A minibinder against MraZ

The binder covers a mostly helical surface of MraZ, a bacterial transcriptional regulator. Leucines, methionines and other nonpolar side chains fill the middle of this patch, with arginines and glutamates around its rim. Every verdict on binding comes from a prediction of the interface, and the structures too are computed, not measured.

Target sequence: MNSFRGRYTNKIDSKGRVSVPAKFRAVSIAQGLNGIICFPPLSEGKFIEGCGPAFSEEIDRMLDRLDPFSEERDMLASVLLGESAELMFDADGRVNLPDNLRELAGLTDEVVFVGAGPRFQIWEPGAYAAFAVEAQKRVPGFRELLKSTQASLRPEGGGGR

Starting binder, 64 residues: SRSEAESEAQELFLAAAVKLAKKMKESGQKERARRLIRFMLRHFGNGPPNDEDIKELKRILASL

Computed backbone of the complex, before any changes:
């Protein structure tokens, strides 16, 4: 399946409606959902996790490998699945982000969609900018890697990372 | 790819376990935290030696 790639900034209205990037819509639709699946982050950060049904199914498969009646499996399932939302595209390719996710991510009038392979993230632009600065400090050579990757990417031929 | 998605899914499982274990430790639920951590290490503990969430789970377990 295709990966979620690229970074896109879109406006979000006061009711939480936001256009999902056409390339992200295409990935999720190819996986069988006319929408996206969103959930809160499990790691540090104020953003929304997003994916298509293929990644959601991988979570399901992994849960199915665990002891099916353990309290531990049930707790993990509650955290991983219990706060997820399936958000359907409207005719214009927009979704309505739930209030709890918008509040968690601090969204006001713009969002940044950030592809991350099998998943993507939805950020407030200032929060993403701050995160990106900190990531550069923590990963030696990260800036040089980004320059190399960006220099090799082309619209038609840039389908790598 | 399925291999990349599987790796990403495992990362989420480990992150969820760290979050739960910290919460249980903070609320005094040491026995539940131990069970969860041992469960996670049994199922995922043979991952990369430098996995930060695996290290964190082991650190939490030692502190219980």
């Amino acid at each position: 399946m295709n990966s979620f790639r690229g970074r896109y900034t879109n406006k979000i209205d006061s009711k939480g409606r936001v256009s999902v990037p056409a390339k992200f819509r295409a990935v999720s639709i190819a996986q069988g959902l006319n929408g996206i699946i969103c959930f809160p982050p499990l790691s540090e950060g104020k953003f929304i996790e997003g994916c298509g049904p293929a990644f959601s199914e991988e979570i399901d498969r992994m849960l199915d490998r665990l002891d099916p009646f353990s309290e531990e499996r049930d707790m993990l399932a509650s955290v991983l699945l219990g706060e997820s939302a399936e958000l359907m595209f409207d005719a214009d390719g927009r979704v309505n982000l739930p209030d709890n996710l918008r509040e968690l991510a601090g969204l006001t009038d713009e969002v940044v969609f950030v592809g991350a392979g099998p998943r993507f993230q939805i950020w407030e632009p200032g929060a993403y900018a701050a995160f990106a600065v900190e990531a550069q400090k923590r990963v030696p050579g990260f800036r040089e890697l980004l320059k190399s990757t960006q220099a090799s990417l082309r619209p038609e031929g840039g389908g790598g990372r | 790819s399925r291999s990349e998605a599987e790796s990403e899914a495992q990362e989420l499982f480990l992150a969820a376990a760290v979050k739960l274990a910290k919460k249980m430790k903070e609320s005094g639920q040491k026995e539940r935290a131990r069970r969860l951590i041992r469960f996670m290490l049994r199922h995922f503990g043979n991952g990369p030696p430098n996995d930060e969430d695996i290290k964190e789970l082991k650190r939490i377990l030692a502190s219980l």

The binder's first helix runs from target E58 and P118, across F55, I59 and M62, to M75 and V79. Its second helix meets target L66, E71, E72 and L76. Below, residues belong to the binder unless assigned to the target. Each mutant is compared with the parent sequence, the best design up to that point.

1. A15→V/A17→P scores below the parent sequence. Valine touches target L42 just as alanine does, and proline leans more firmly on target L76. Proline lacks the amide hydrogen a helix needs, however, so it may strain the first helix, which also loses the salt bridge from E6 to target R65.

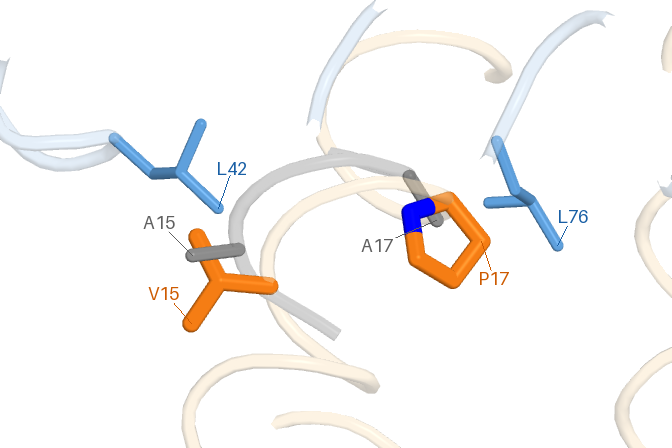
A15→V/A17→P near target L42 and L76, with old side chains gray, new ones orange and target residues blue. In every panel, a dashed line is a polar contact in that particular model; the text counts only contacts that most of the models share.

2. E11→D/F13→D/L36→V/F39→Y is strongly disfavored by the calculation, which finds no reliable placement for the mutant. In the parent sequence, F13 nestles among target I59, M62, L63, L66 and L80. A carboxylate in that oily pocket is the likeliest cause, though the other three swaps may contribute.

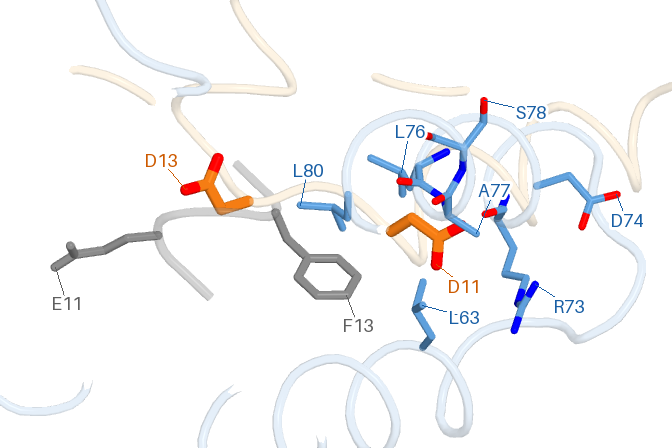
F13→D and E11→D, overlaid on the earlier pose, with target residues including L63, L76 and L80.

3. R2→E/A17→Q underperforms badly in silico, leaving the binding mode uncertain. The parent's R2 forms a salt bridge with target E58, so a glutamate could turn attraction into repulsion, despite the nearby target R61 and R65. A17 only grazes target L76, and glutamine's effect there is unknown.

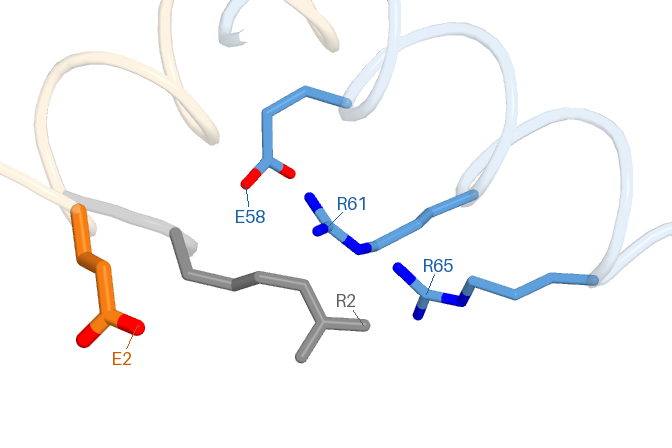
R2→E with target E58, R61 and R65.

4. E4→V/L36→K is expected to hurt considerably. Valine keeps the contact with target P118, while lysine, replacing a leucine that rests against target E72, adds salt bridges to target E71 and E72. At the other end, R2 and E6 lose their bridges to target E58 and R65. The new ion pairs apparently fail to repay those losses.

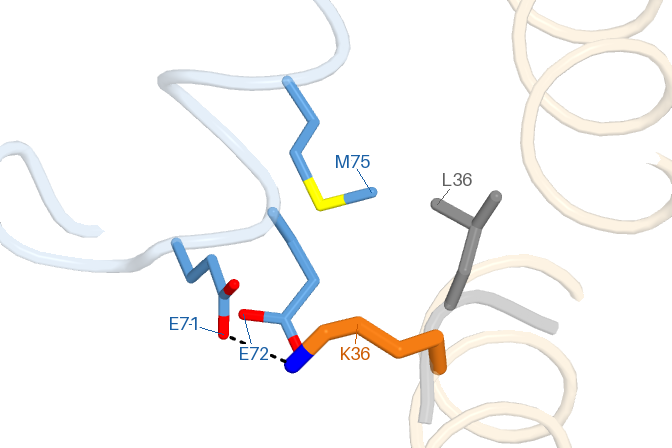
L36→K with target E71, E72 and M75.

5. R2→M/K19→R/R35→Y/F44→V scores far below the parent sequence. R19 gains a hydrogen bond to the backbone of target L42, but M2 and V44 find no lasting partner. Y35 lies against target E72 without arginine's bridges to target E71 and E72. Removing charge pairs at both ends of the interface plausibly outweighs one hydrogen bond.

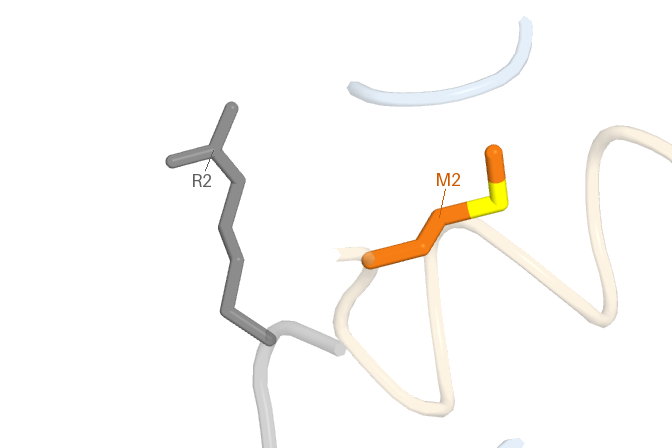
R2→M, with the old binder overlaid on the new pose and no target residue near enough to draw.

6. The calculation heavily disfavors L12→R/R35→E and cannot settle on a complex. L12 sits among target F39, L42, F55, I59 and R119, where an arginine would face both nonpolar groups and a like charge. E35 would confront target E71 and E72, the acids that R35 pairs with. Either repulsion could be responsible.

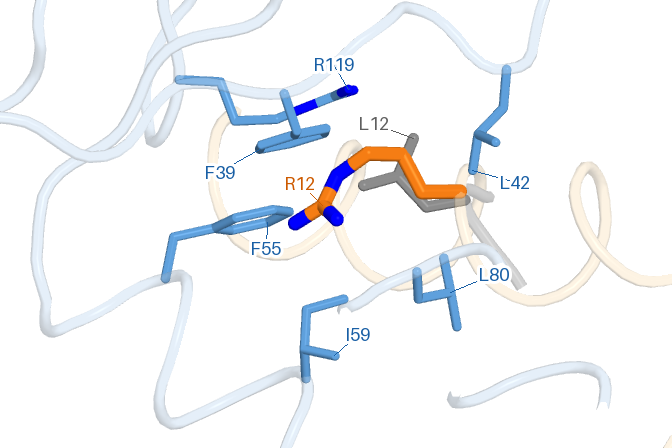
L12→R, overlaid on the earlier pose, with target F39, L42, F55, I59, L80 and R119.

7. E6→N/E8→K/M24→L/R32→D falls far short in silico, with no trustworthy docking. Three parent salt bridges are at stake: E6 to target R65, E8 to target R119 and R32 to target E71. The charge reversals at 8 and 32 look more damaging than the mild nonpolar swap at 24, beside target M75.

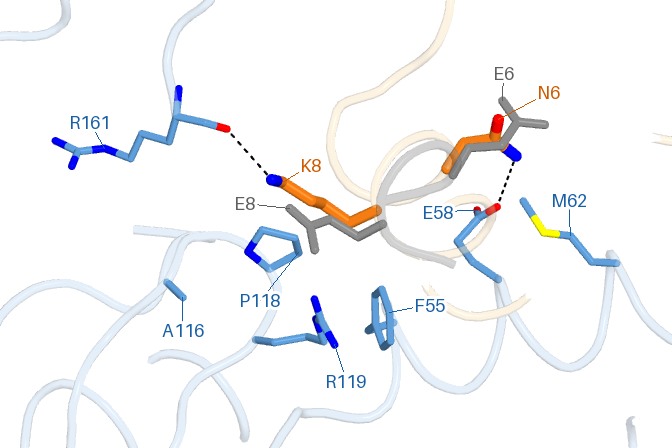
E8→K and E6→N with target residues including E58, M62, P118 and R119.

8. E4→W/E6→M/R35→F/F39→L scores well below the parent sequence. Tryptophan extends from target P118 to S3 and G117, and K19 and H43 pick up hydrogen bonds. But M6 and F35 cannot bridge to target R65, E71 and E72, and L39 touches target L66 while losing E72. Extra nonpolar surface seems a poor substitute for charge pairing on this rim.

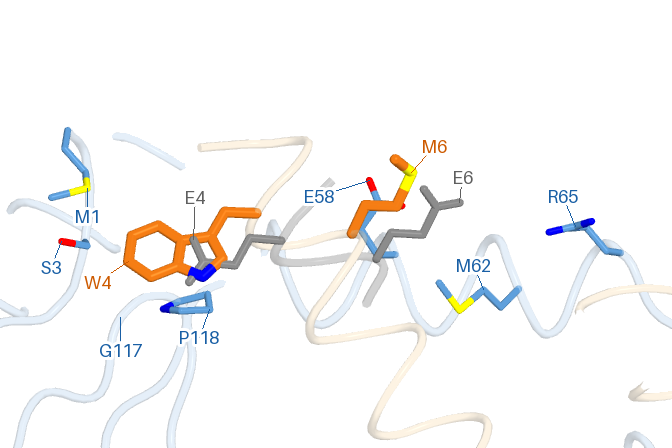
E4→W and E6→M with target residues including S3, E58, R65 and P118.

9. E6→S/A9→M/A15→Y/A17→L is expected to do substantial harm, and no dependable pose emerges. The three alanines face the target: A9 against its F55, E58 and M62, A15 against its L42 and A17 loosely beside its L76. Enlarging them all so much may hold the helix off the surface, while serine gives up the bridge to target R65.

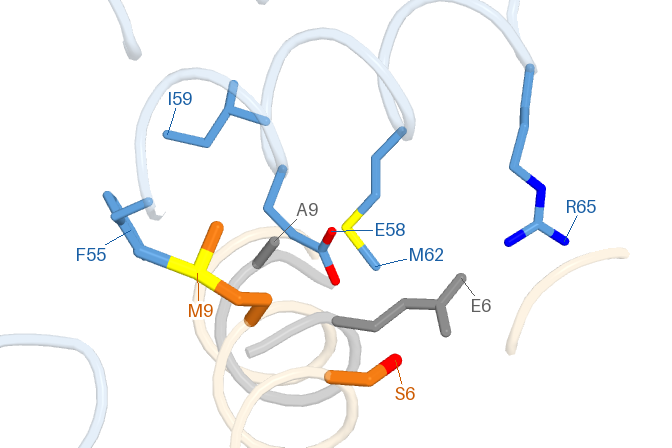
A9→M and E6→S with target F55, E58, I59, M62 and R65.

10. A5→V/E8→L/A15→Y/F39→Y underperforms by a wide margin in silico. V5 trades target P118 for A54, F55 and E58. Y15 extends from target L42 to S43, and Y39 hydrogen-bonds to the backbone of target D67. L8 keeps glutamate's neighbors but cannot pair with target R119, and E6 loses its bridge too, which may explain the drop.

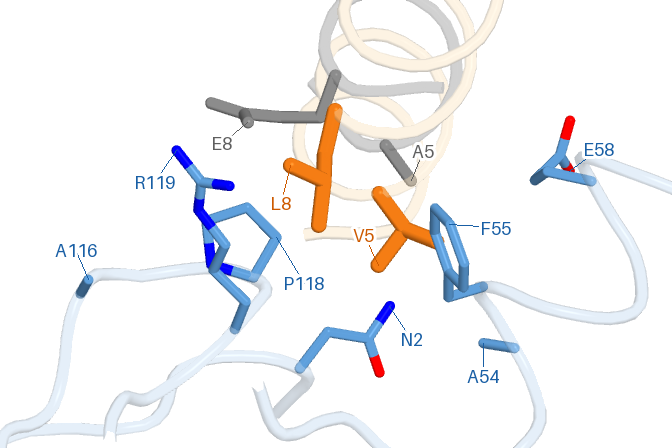
E8→L and A5→V with target residues including A54, F55, P118 and R119.

11. F13→Y/M40→I is strongly disfavored by the calculation. I40 touches target L76, as methionine does. Y13 stays in the pocket and hydrogen-bonds to the backbone of target I59 and L63, though it no longer reaches target L66. Burying a hydroxyl may cost more than those bonds return, and the branched isoleucine could also strain its helix.

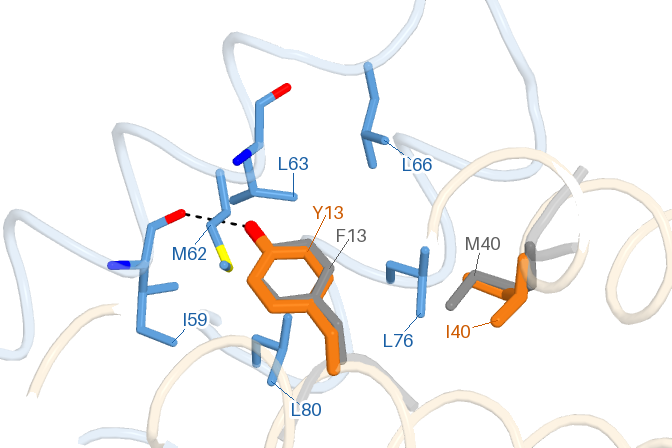
F13→Y/M40→I with target I59, M62, L63, L66, L76 and L80.

12. E6→D/L36→F scores far below the parent sequence. F36 spreads from target E72 onto M75 and L76. The shorter D6 remains near the like-charged target E58 but loses target M62 and the bridge to R65, while R2 also parts from target E58. Loosening this end of the helix probably outweighs the added aromatic contact.

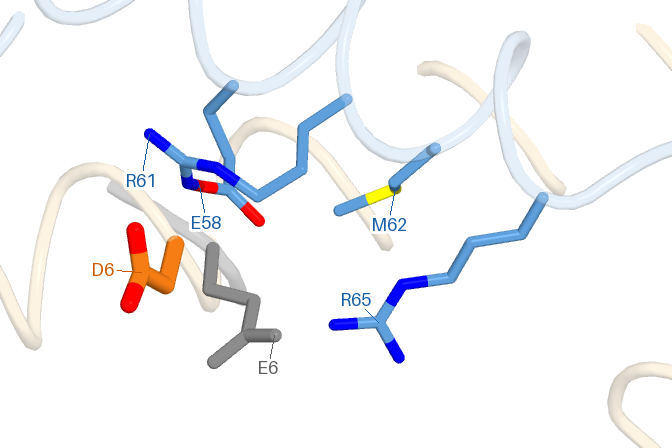
E6→D with target E58, R61, M62 and R65.

13. A15→K/L36→R is expected to hurt severely, and the mutant cannot be placed with confidence. Lysine brings a charge to a position that faces the nonpolar target L42. Arginine might seem suited to target E72, but it could crowd R32 and R35, which already serve that acidic patch.

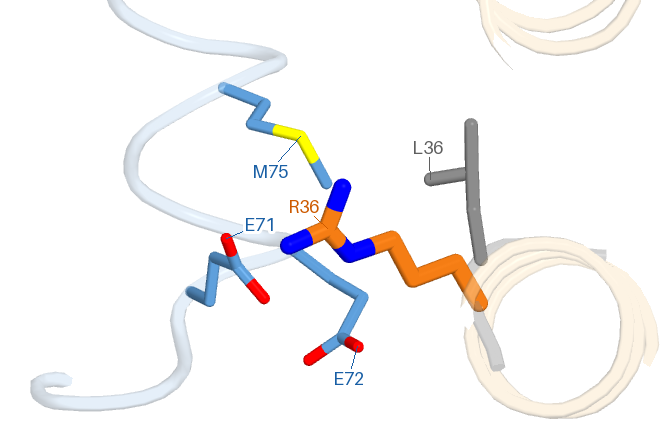
L36→R, overlaid on the earlier pose, with target E71, E72 and M75.

14. With E8→F/A9→D/R35→M/F39→H, the mutant underperforms greatly in silico and has no well-defined pose. The swaps at 8 and 35 remove the partners of target R119, E71 and E72, and histidine puts a more polar ring by target L66. D9 would press an acid against target F55, M62 and the already negative E58.

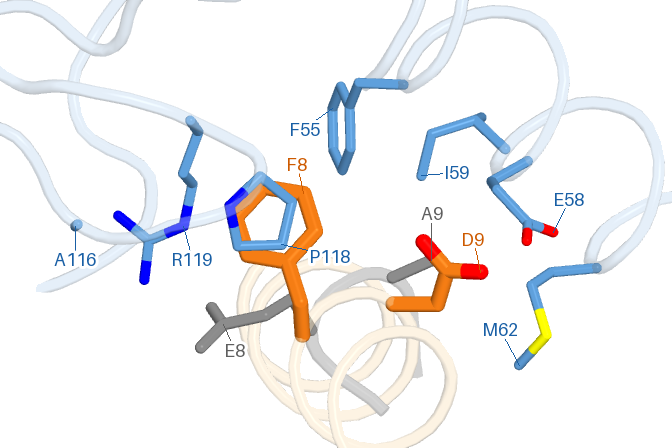
E8→F and A9→D with target residues including F55, E58, M62 and R119.

15. A5→L/A9→V scores above the parent sequence, and both swaps are carried forward. L5 keeps alanine's contact with target P118 and adds A54, F55 and E58. V9 retains target F55, E58 and M62 and also reaches I59. These neighboring helical turns appear to fill spare nonpolar space while leaving the bridges to target E58 and R119 intact, though neither swap is tested alone.

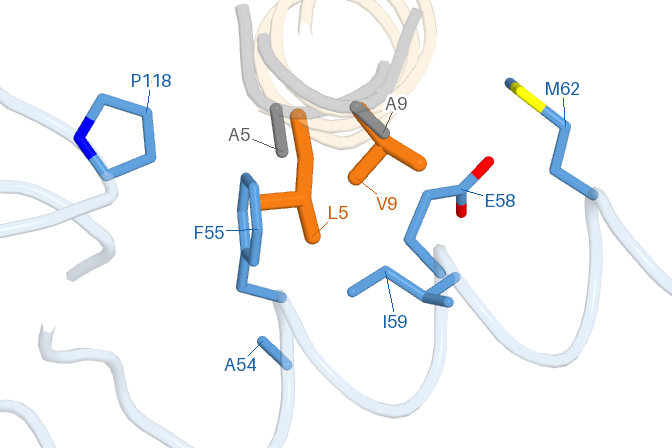
A5→L/A9→V with target A54, F55, E58, I59, M62 and P118.

16. R2→H/L12→V/F13→A/F39→Y is disfavored by the calculation relative to the new parent sequence. H2 loses the bridge to target E58, V12 withdraws from target I59 and L80, and A13 only brushes the pocket that phenylalanine fills. Y39 hydrogen-bonds to target D67 and S70, and E11 pairs with target R119, but these gains seemingly cannot offset the hollowed center.

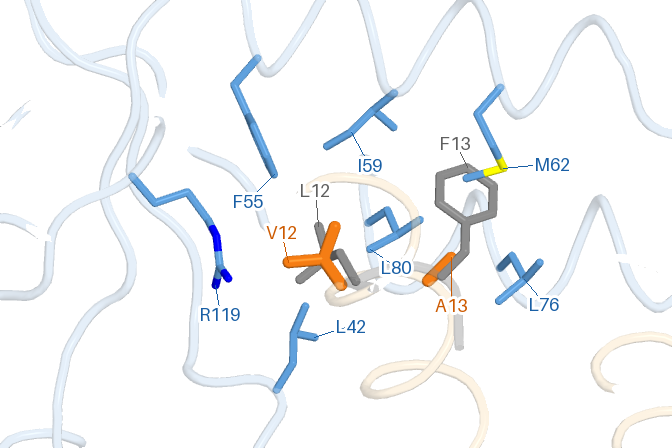
L12→V and F13→A with target residues including L42, F55, I59, M62 and L80.

17. L12→I/M24→Y/F39→K/F44→L scores far below the parent sequence. I12 exchanges target I59 for R119, Y24 makes only glancing contact with target M75 where methionine sits snugly, and L44 loses target L66. K39 adds a salt bridge to target E72. These modest changes do not clearly explain so large a drop.

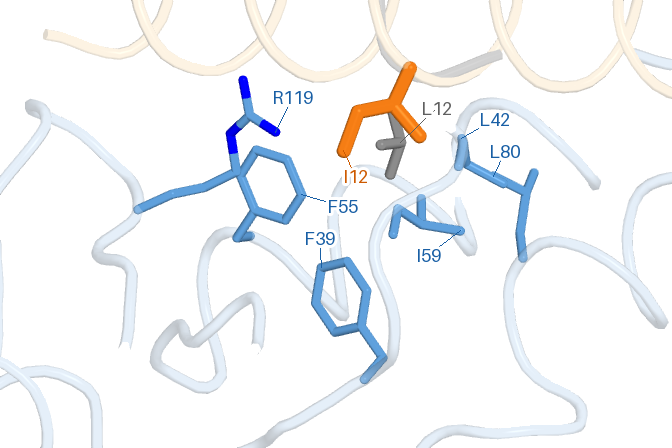
L12→I with target F39, L42, F55, I59, L80 and R119.

18. L12→Q/A17→G/L20→I/M24→L outperforms the parent sequence in silico, and all four swaps are kept. Q12 gives up target L42, I59 and L80 but stays against F55 and hydrogen-bonds to R119; a neutral amide may suit this border between nonpolar and charged surface. G17 still skims target L76. I20 preserves contact with target M75, L76 and V79, L24 stays on target M75, and F39 gains target L76. The credit cannot be assigned to one swap.

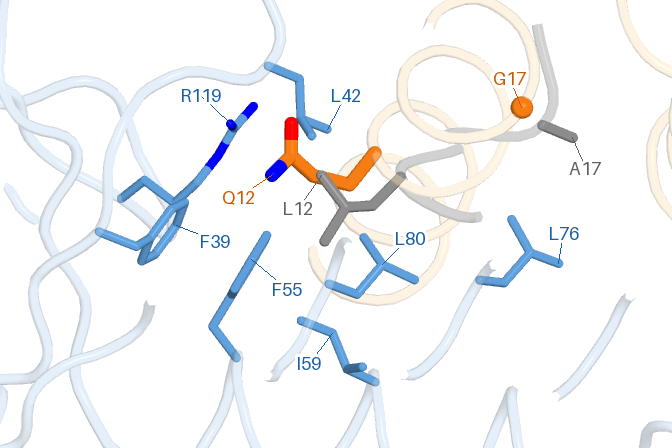
L12→Q and A17→G with target residues including F55, L76, L80 and R119.

19. E8→S/F39→V scores about level with the parent sequence, which is retained. Serine stays by target P118 and replaces the salt bridge to target R119 with a hydrogen bond, while E11 takes over the charge pairing. Valine keeps target E72 but loses L66 and L76. The large ring may be dispensable, unless the two swaps offset each other.

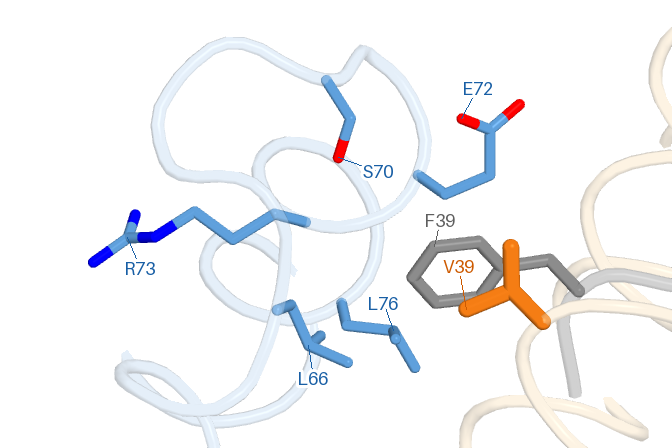
F39→V with target L66, S70, E72, R73 and L76.

The best design is mutant 18, which differs from the start by A5→L/A9→V/L12→Q/A17→G/L20→I/M24→L. It scores far above the starting binder, and its interface is predicted with confidence.

Final binder: SRSELESEVQEQFLAAGVKIAKKLKESGQKERARRLIRFMLRHFGNGPPNDEDIKELKRILASL

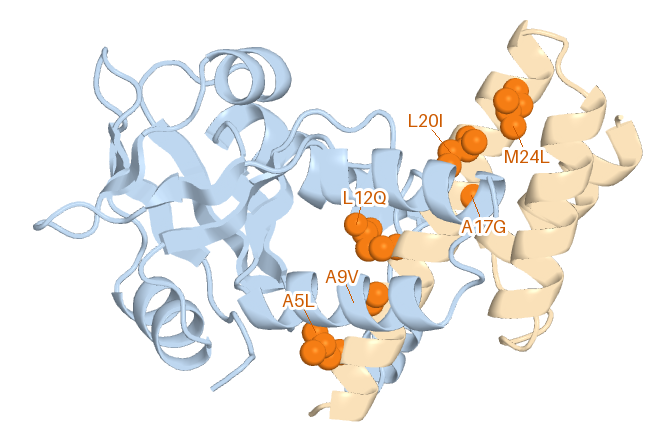
The final complex, with the target pale blue, the binder pale orange and side chains that differ from the start as orange spheres.

The predictions favor a nonpolar stripe along the first helix: leucine at 5 and valine at 9 over target F55, phenylalanine at 13 among target I59, M62, L63 and L80, and aliphatic residues at 20 and 24 by target M75. Positions 15 and 17 do best small, and leucine at 36 outscores every mutant that replaces it. Position 39 appears more tolerant, accepting valine as well as phenylalanine.

Around that stripe, the calculation favors matched polar partners. R2 pairs with target E58, and R32 and R35 serve target E71 and E72. Target R119 is met by glutamine at 12 and by glutamate or serine at 8. Mutants that replace E6 all score poorly, although its bridge to target R65 is absent from the final model.

The predictions argue against reversing these charges, trading them for greasy side chains, putting an acid at 9 or 13, altering the ring at 13 or placing proline in the first helix. Added salt bridges or hydrogen bonds do not by themselves ensure better predicted binding. Every mutant combines several swaps, so these preferences remain inferences about individual positions.